Side-chain edits at the interface between a nanobody and Gp048

The target was Gp048, or possibly one domain of it, with the sequence: MTDKVEQLIQEKNLTAPRITPEHIDSVIVDETYTVLPSGKVMVCELILKNGFSVRGESSCVSIENFDRDIGILVSRRNAVDQIWQLEGYLLQQRLHEEAEANDLVASLGGDDCEGCKI

The starting binder was a 123-residue nanobody with the sequence: QVQLQESGGGLVQPGGSLRLSCAASGDGFSSFDVGWYRQAPGHQRELVAVKFTTGSSYYTESVKGRFTISRDNARKMVYLQMNSLKPEDTAVYYCNAINFNGGRIFSPDDNYWGQGTQVTVSS

Folding the sequences together gives this model.
């Protein structure tokens, strides 16, 4: 009985994962900043641990208003938003795959397989 | 309106540590990206570190691995832990809060600064 309760707790923990800011920071391994030829646009590129990359941009209406530090802040924030979207998709896909696996197991459990042991 | 007040600066030997604090007052602190800039005599003010509203952090290259920024929205505080300090870190450190309203273009509405706190690293 105690083992079954602990097993259920662990299964619920596995089915309620979330993405944290610490995880997002942990997947970034490099960052670069490039001002495009107009002098008004900065592009941030973040290189991720798995080798993929994301980019974010910032721009200003007048070149006199261009500020490198503001460009860094805005472009990086926009690049990080792309990581949140990617990680959200990956989490949703994992939950979908788990649900399909659970449905298959429930289907098999409703009709015992004679002579097989999986 | 946000008002910012730094504290924790001082004199320290190379290799030492300091922790800067920034107390915020006013409305909307949790919606601001918060951070630290520094300015040495004869130099332009430079960005040091930012803690974004999303929880992500940025550090300028010269401080990566040595400085850690954190924030506490409930207490309206921003912190900068500075380890392995070097003479080149000597500057006035300014707390900053800025809200871009999610825009992709430069529109730095609601940009607030503290008065600064002096950090001196000398042998």
């Amino acid at each position: 009985m105690t083992d079954k309760v602990e097993q259920l707790i662990q299964e619920k923990n596995l089915t309620a994962p979330r993405i944290t800011p610490e995880h997002i920071d942990s997947v970034i391994v490099d960052e670069t900043y490039t001002v495009l030829p107009s002098g008004k646009v900065m592009v941030c590129e973040l290189i991720l641990k798995n080798g993929f990359s994301v980019r974010g941009e910032s721009s200003c209406v007048s070149i006199e208003n261009f500020d490198r530090d503001i460009g860094i802040l805005v472009s990086r924030r926009n690049a990080v938003d792309q990581i949140w979207q990617l990680e959200g998709y990956l989490l949703q896909q994992r939950l979908h795959e788990e649900a399909e696996a659970n449905d298959l197991v429930a289907s098999l459990g409703g009709d015992d397989c004679e002579g097989c042991k999986i | 309106q946000v008002q910012l007040q730094e504290s924790g600066g001082g004199l320290v030997q190379p290799g030492g540590s300091l922790r800067l604090s920034c107390a915020a007052s006013g409305d909307g602190f949790s919606s601001f990206d918060v951070g630290w800039y520094r300015q040495a005599p004869g130099h332009q003010r430079e960005l040091v570190a930012v803690k974004f509203t999303t929880g992500s952090s940025y550090y300028t290259e010269s401080v990566k691995g040595r400085f850690t920024i954190s924030r506490d929205n409930a207490r309206k505080m921003v912190y900068l832990q500075m380890n392995s300090l070097k003479p080149e870190d000597t500057a006035v450190y300014y707390c900053n809060a800025i809200n871009f309203n999610g825009g992709r273009i430069f529109s730095p509405d609601d940009n607030y600064w503290g008065q600064g706190t002096q950090v001196t690293v000398s042998s």

The site centered on a helical stretch of Gp048 where the nonpolar I70, I72, L73 and V74 lay among the charged D69, R76 and R77. Around it were a second helical segment (P21, I24, D25), strand residues (E31, Y33, E57 to S59) and loop residues (C60, F66, D67). The starting nanobody met this surface with CDR2, CDR3, D33 of CDR1 and part of its framework. All structures and outcomes here were computed by a structure prediction model, and none was measured experimentally. Residues are numbered sequentially along each chain, without an antibody numbering scheme. Each variant was made from, and compared with, the current lead, initially the starting design.

1. T54F+P108M decreased predicted affinity. In the current lead, T54 of CDR2 grazed target P21 and W84, while P108 of CDR3 rested against target I70. The variant could not be placed confidently on the target, so its contacts were unknown. Phenylalanine may have been too bulky, or the loss of proline may have loosened CDR3, but the two effects could not be separated.

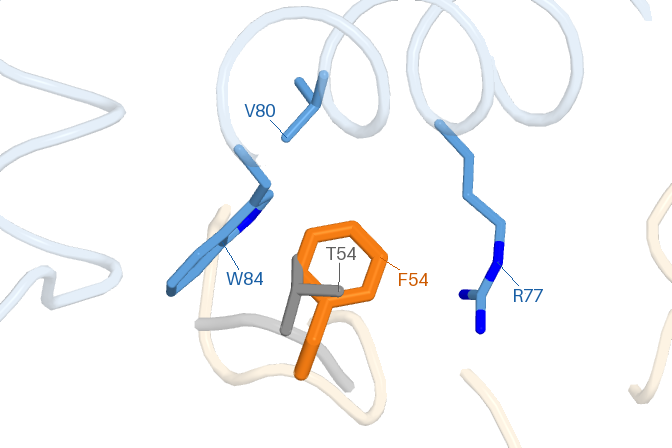
The T54F edit near target R77, V80 and W84, with the old side chain in gray, the new one in orange and target residues in blue. Only one of the repeated predictions is pictured each time, with dashes for its possible hydrogen bonds; the text follows the consensus of the predictions, so the two can differ.

2. F52L+S57P was predicted to be strongly deleterious. Both edits fell in CDR2, where F52 had lain against target L73, R76 and R77 and the backbone of S57 had hydrogen bonded to target R76. No reliable binding geometry emerged. Leucine lacks the flat aromatic face, and proline restricts the backbone and removes its amide hydrogen, so either could have been responsible.

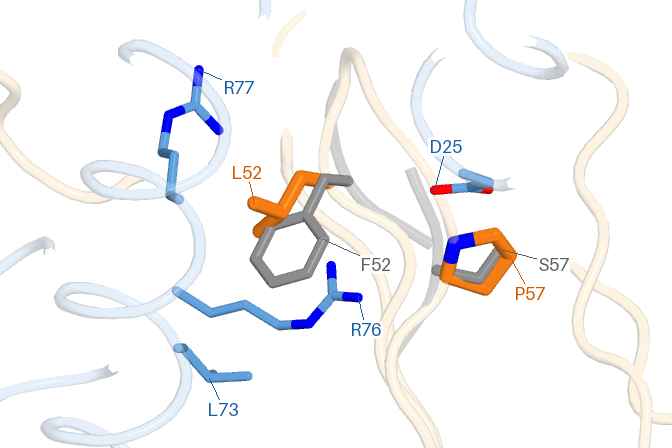
The F52L+S57P variant laid onto the earlier design's pose, with target D25, L73, R76 and R77.

3. Y58A+G103F was computed to be highly unfavorable. Y58 of CDR2 had been seated against target Y33, I72 and R76, whereas G103 of CDR3 only brushed target V74. The modelled complex was too uncertain to interpret. Alanine presumably left a gap where the ring had been, although a large side chain in place of glycine could also have disturbed CDR3.

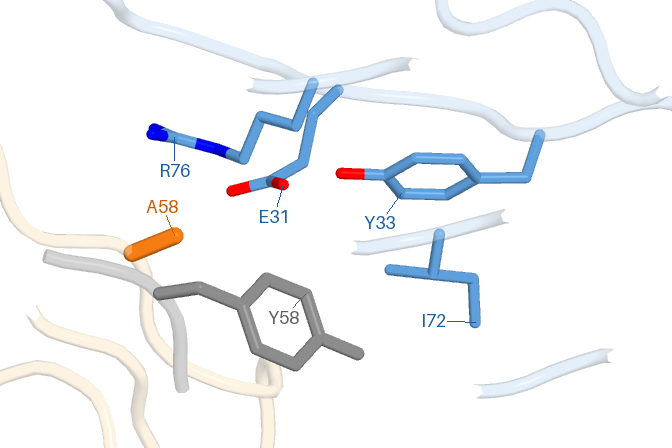
The Y58A edit with target E31, Y33, I72 and R76.

4. With F52L alone, predicted affinity decreased sharply. The contacts of F52 with target L73, R76 and R77 gave way to an uncertain placement of the whole binder, so this edit was damaging even without S57P. Since leucine is also hydrophobic, the position probably required the size or shape of the ring, which can cover a leucine and the long stems of neighboring arginines together.

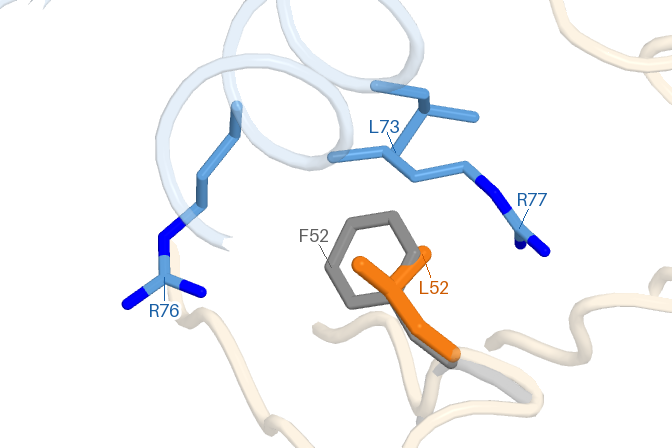
The F52L variant laid onto the earlier design's pose, with target L73, R76 and R77.

5. T53K+I105E increased predicted affinity, and this variant became the current lead. In CDR2, T53 had hydrogen bonded to target R77, but K53 made no persistent contact, and the salt bridge from binder D33 to R77 also disappeared. In CDR3, a glancing contact between I105 and target S59 was replaced by an equally faint one between E105 and target V74. The backbone of binder S57 gained a hydrogen bond to target D25. This mixture of gains and losses did not clearly explain the outcome, and neither edit could be credited individually.

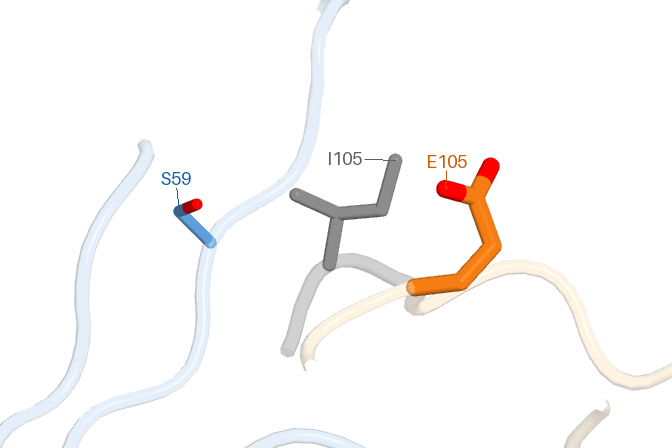
The I105E edit with target S59.

6. G103S was predicted to be neutral and was not retained. In the current lead, the backbone of G103 hydrogen bonded to target R77, whereas S103 had no lasting contact with the target. That bond therefore appeared to contribute little, and this CDR3 position seemed able to accept a small side chain.

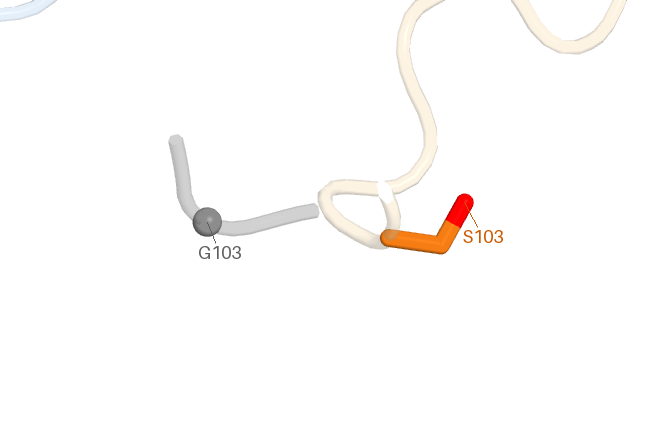
The G103S edit, with the old binder laid onto the new pose and no target residue close enough to be drawn.

7. Y58F left predicted affinity essentially unchanged, and tyrosine was kept. Binder Y58 had contacted target E31, Y33, I72 and R76, and F58 preserved all of these except E31. Because the two residues differ only by a hydroxyl group, the ring was probably the useful part of the side chain.

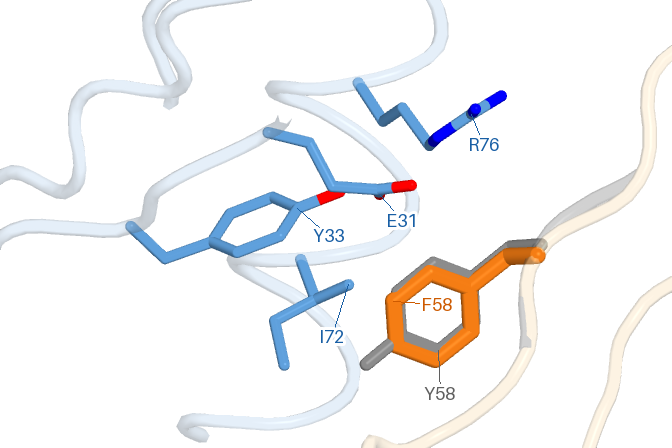
The Y58F edit with target E31, Y33, I72 and R76.

8. A large decrease in predicted affinity followed Y58V+F106Y. The current lead held Y58 against target E31, Y33, I72 and R76, and F106 of CDR3 against target S58, S59 and C60. The variant had no dependable docked structure. As in variant 3, the ring at position 58 had been removed, and a short, branched valine would be unlikely to span the same surface. The hydroxyl added at position 106 could also have contributed.

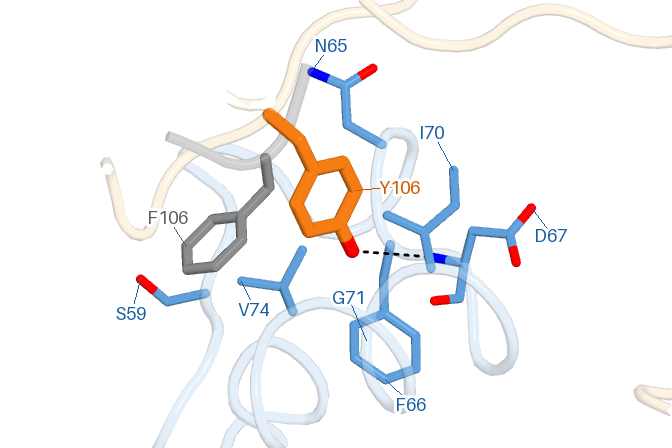
The F106Y edit with target S59, N65, F66, D67, I70, G71 and V74.

9. K53S+F100Y was predicted to be beneficial and was carried forward as the current lead. Unlike K53, S53 hydrogen bonded to target R77, and binder D33 regained its salt bridge to the same arginine. In CDR3, Y100 covered target I70 and V74 just as F100 had. Replacing a positive lysine with a small hydrogen-bonding residue plausibly suited the neighborhood of R77, although a contribution from Y100 could not be excluded.

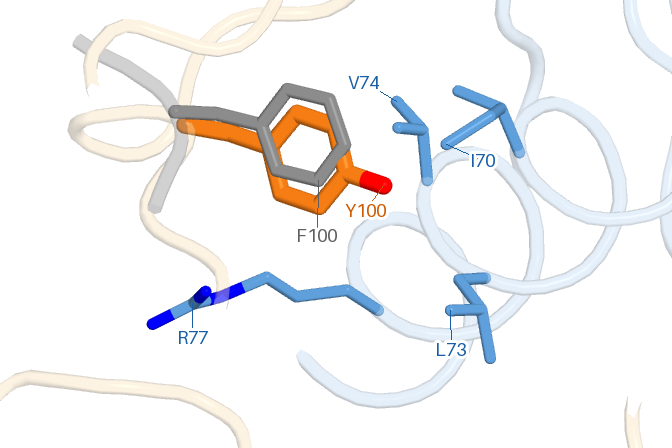
The F100Y edit with target I70, L73, V74 and R77.

10. N111Q was computed to be unfavorable. N111 of CDR3 had no persistent target contact, and the longer Q111 only skimmed target I70. Elsewhere in the loop, Y100 lost target I70, R104 lost its backbone hydrogen bond with target S59, and F106 lost target S58. These changes suggested that N111 helped to position CDR3 without itself touching the target.

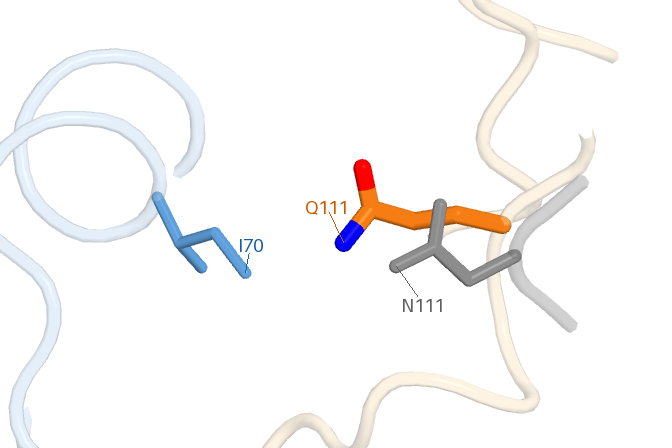
The N111Q edit with target I70.

11. Predicted affinity decreased greatly with Y100S. The ring of binder Y100 had covered target I70 and V74, whereas S100 made only a marginal contact with target R77. Serine retained a hydroxyl but offered almost no nonpolar surface, so the loss most likely came from uncovering this hydrophobic patch on the helix.

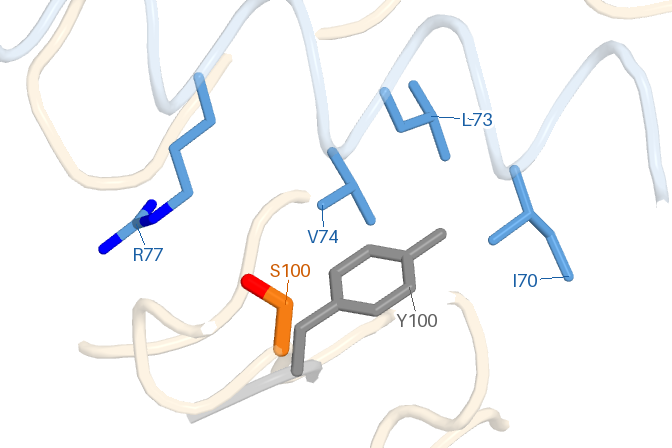
The Y100S edit with target I70, L73, V74 and R77.

12. Y100S+F106Y was predicted to be severely deleterious. In the current lead, Y100 lay over target I70 and V74, while F106 nestled among target S58, S59, C60, F66, D67, I70 and G71 and formed a backbone-to-backbone hydrogen bond with S59. The variant's position on the target was not resolved with confidence. Y100S had already caused a large loss by itself, so little could be concluded about F106Y except that it provided no rescue.

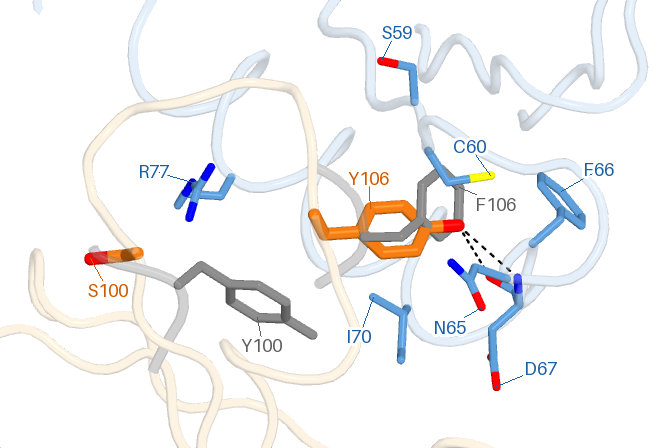
The Y100S+F106Y edits with target S59, C60, N65, F66, D67, I70 and R77.

13. G103A+F106Y decreased predicted affinity. Binder A103 brushed target V74 and N78 much as G103 had. Y106, however, kept only target I70 from the broad set of contacts made by F106, and the backbone bond with target S59 was lost. The ring appeared to have been displaced, but whether by its new hydroxyl or by an effect of alanine on the loop was unclear.

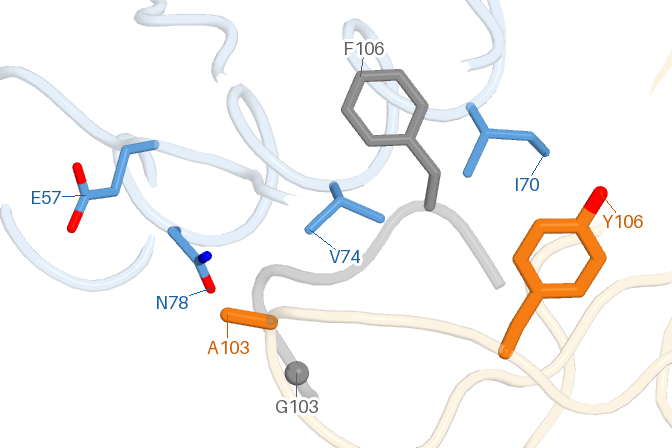
The G103A+F106Y edits, with the old binder laid onto the new pose, beside target E57, I70, V74 and N78.

14. Y100S+R104S was computed to be unfavorable. S100 again gave up target I70 and V74 for a faint contact with R77. In CDR3, S104 still touched target E57 and kept the backbone bond with S59, but could not form the salt bridge that R104 had made with E57. The interface also shifted: binder D33 and I98 gained target L73, binder L47 moved from L73 to I72, and the hydrogen bonds from binder S53 to R77 and from binder S56 to R76 were lost. The penalty was smaller than for Y100S alone, which the contacts did not readily explain, but which argued against the salt bridge being essential.

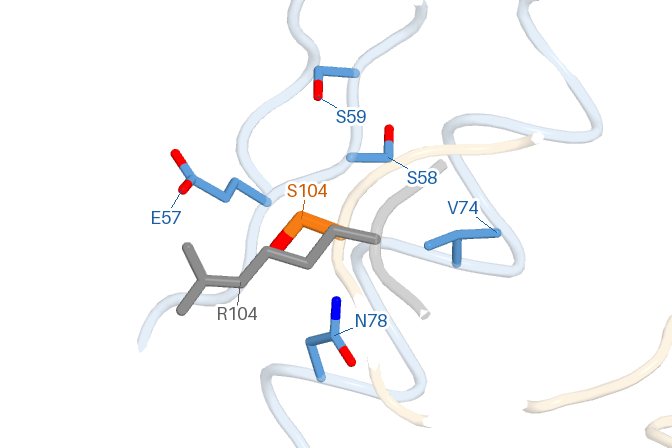
The R104S edit with target E57, S58, S59, V74 and N78.

15. S56G+Y100D produced a steep decrease in predicted affinity. S56 of CDR2 had hydrogen bonded to target D25 and R76, and binder Y100 had shielded target I70 and V74. No trustworthy complex was obtained. A charged aspartate would be poorly matched to that nonpolar patch, and glycine removed a hydroxyl while adding flexibility, so both edits may have contributed.

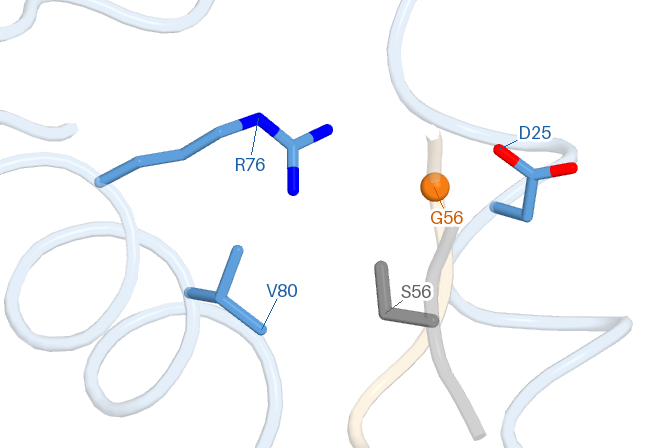
The S56G edit with target D25, R76 and V80.

16. S56T increased predicted affinity and gave the new current lead. The hydrogen bonds from binder S56 to target D25 and R76 were replaced by close contacts between T56 and target P21, I24 and D25. Binder S53 also lost its hydrogen bond to target R77. The added methyl group probably fitted the nonpolar surface of P21 and I24 well enough to outweigh these polar losses.

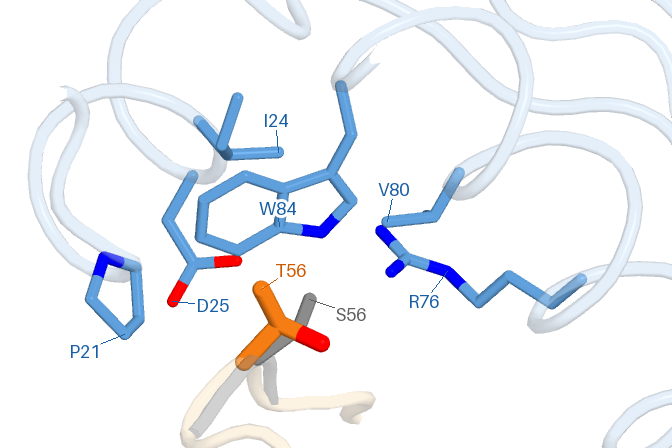
The S56T edit with target P21, I24, D25, R76, V80 and W84.

17. S57T+F106Y was predicted to be neutral and was not adopted. Binder T57 kept the backbone hydrogen bonds of S57 to target D25 and R76 and added another bond to D25. Like F106, Y106 sat among target S58, S59, C60, F66, I70 and G71. It exchanged nonpolar contact with N65 and D67 for contact with V74, and hydrogen bonded to the backbones of S59 and D67. Tyrosine could thus be accommodated in this setting, although the added bonds brought no net predicted gain, perhaps because they only replaced bonds to water.

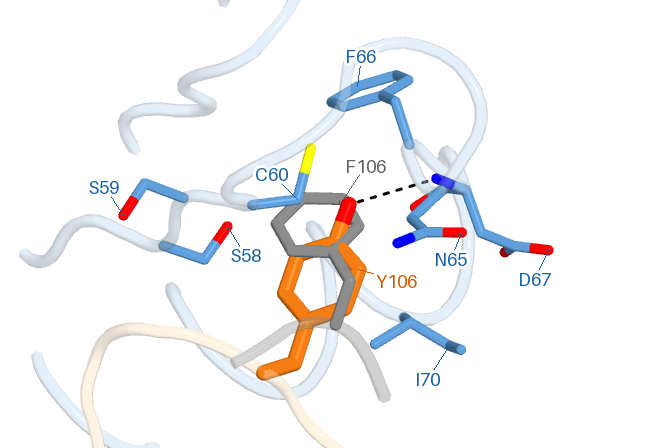
The F106Y edit with target S58, S59, C60, N65, F66, D67 and I70.

The best design overall was variant 16, which differed from the start by T53S+S56T+F100Y+I105E. Its predicted affinity was greatly increased over that of the starting design, although confidence in its modelled interface was only moderate.

Its sequence was: QVQLQESGGGLVQPGGSLRLSCAASGDGFSSFDVGWYRQAPGHQRELVAVKFSTGTSYYTESVKGRFTISRDNARKMVYLQMNSLKPEDTAVYYCNAINYNGGREFSPDDNYWGQGTQVTVSS

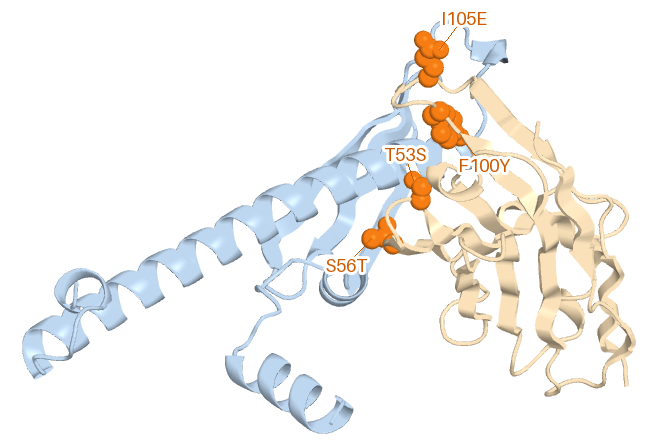
The whole final complex, with the target in pale blue, the binder in pale orange and the side chains that differ from the start as orange spheres.

Taken together, the predictions favored a binder that set aromatic rings along the main helix of Gp048. These were phenylalanine at position 52 against target L73, R76 and R77, tyrosine or phenylalanine at 58 against Y33, I72 and R76, and an aromatic residue at 100 over I70 and V74. Phenylalanine at 106 filled the region between target S58 to C60 and F66 to G71, where tyrosine, never tested alone, showed no advantage. At the margin, threonine was preferred to serine at 56, beside target P21 and I24. Serine at 53 and glutamate at 105 were retained, but their individual value was not established.

Around the rings, the favored design kept binder Y37, L47 and V50 against target D69 and L73, backbone hydrogen bonds from binder S57 to target D25 and R76, and salt bridges from binder D33, K64 and R104 to target R77, E31 and E57, respectively. The predictions argued most directly against leucine at 52, serine at 100 and glutamine at 111. On the evidence of paired edits only, they also discouraged small aliphatic residues at 58 and aspartate at 100. In general, they favored keeping the target's nonpolar surface covered over adding hydrogen bonds.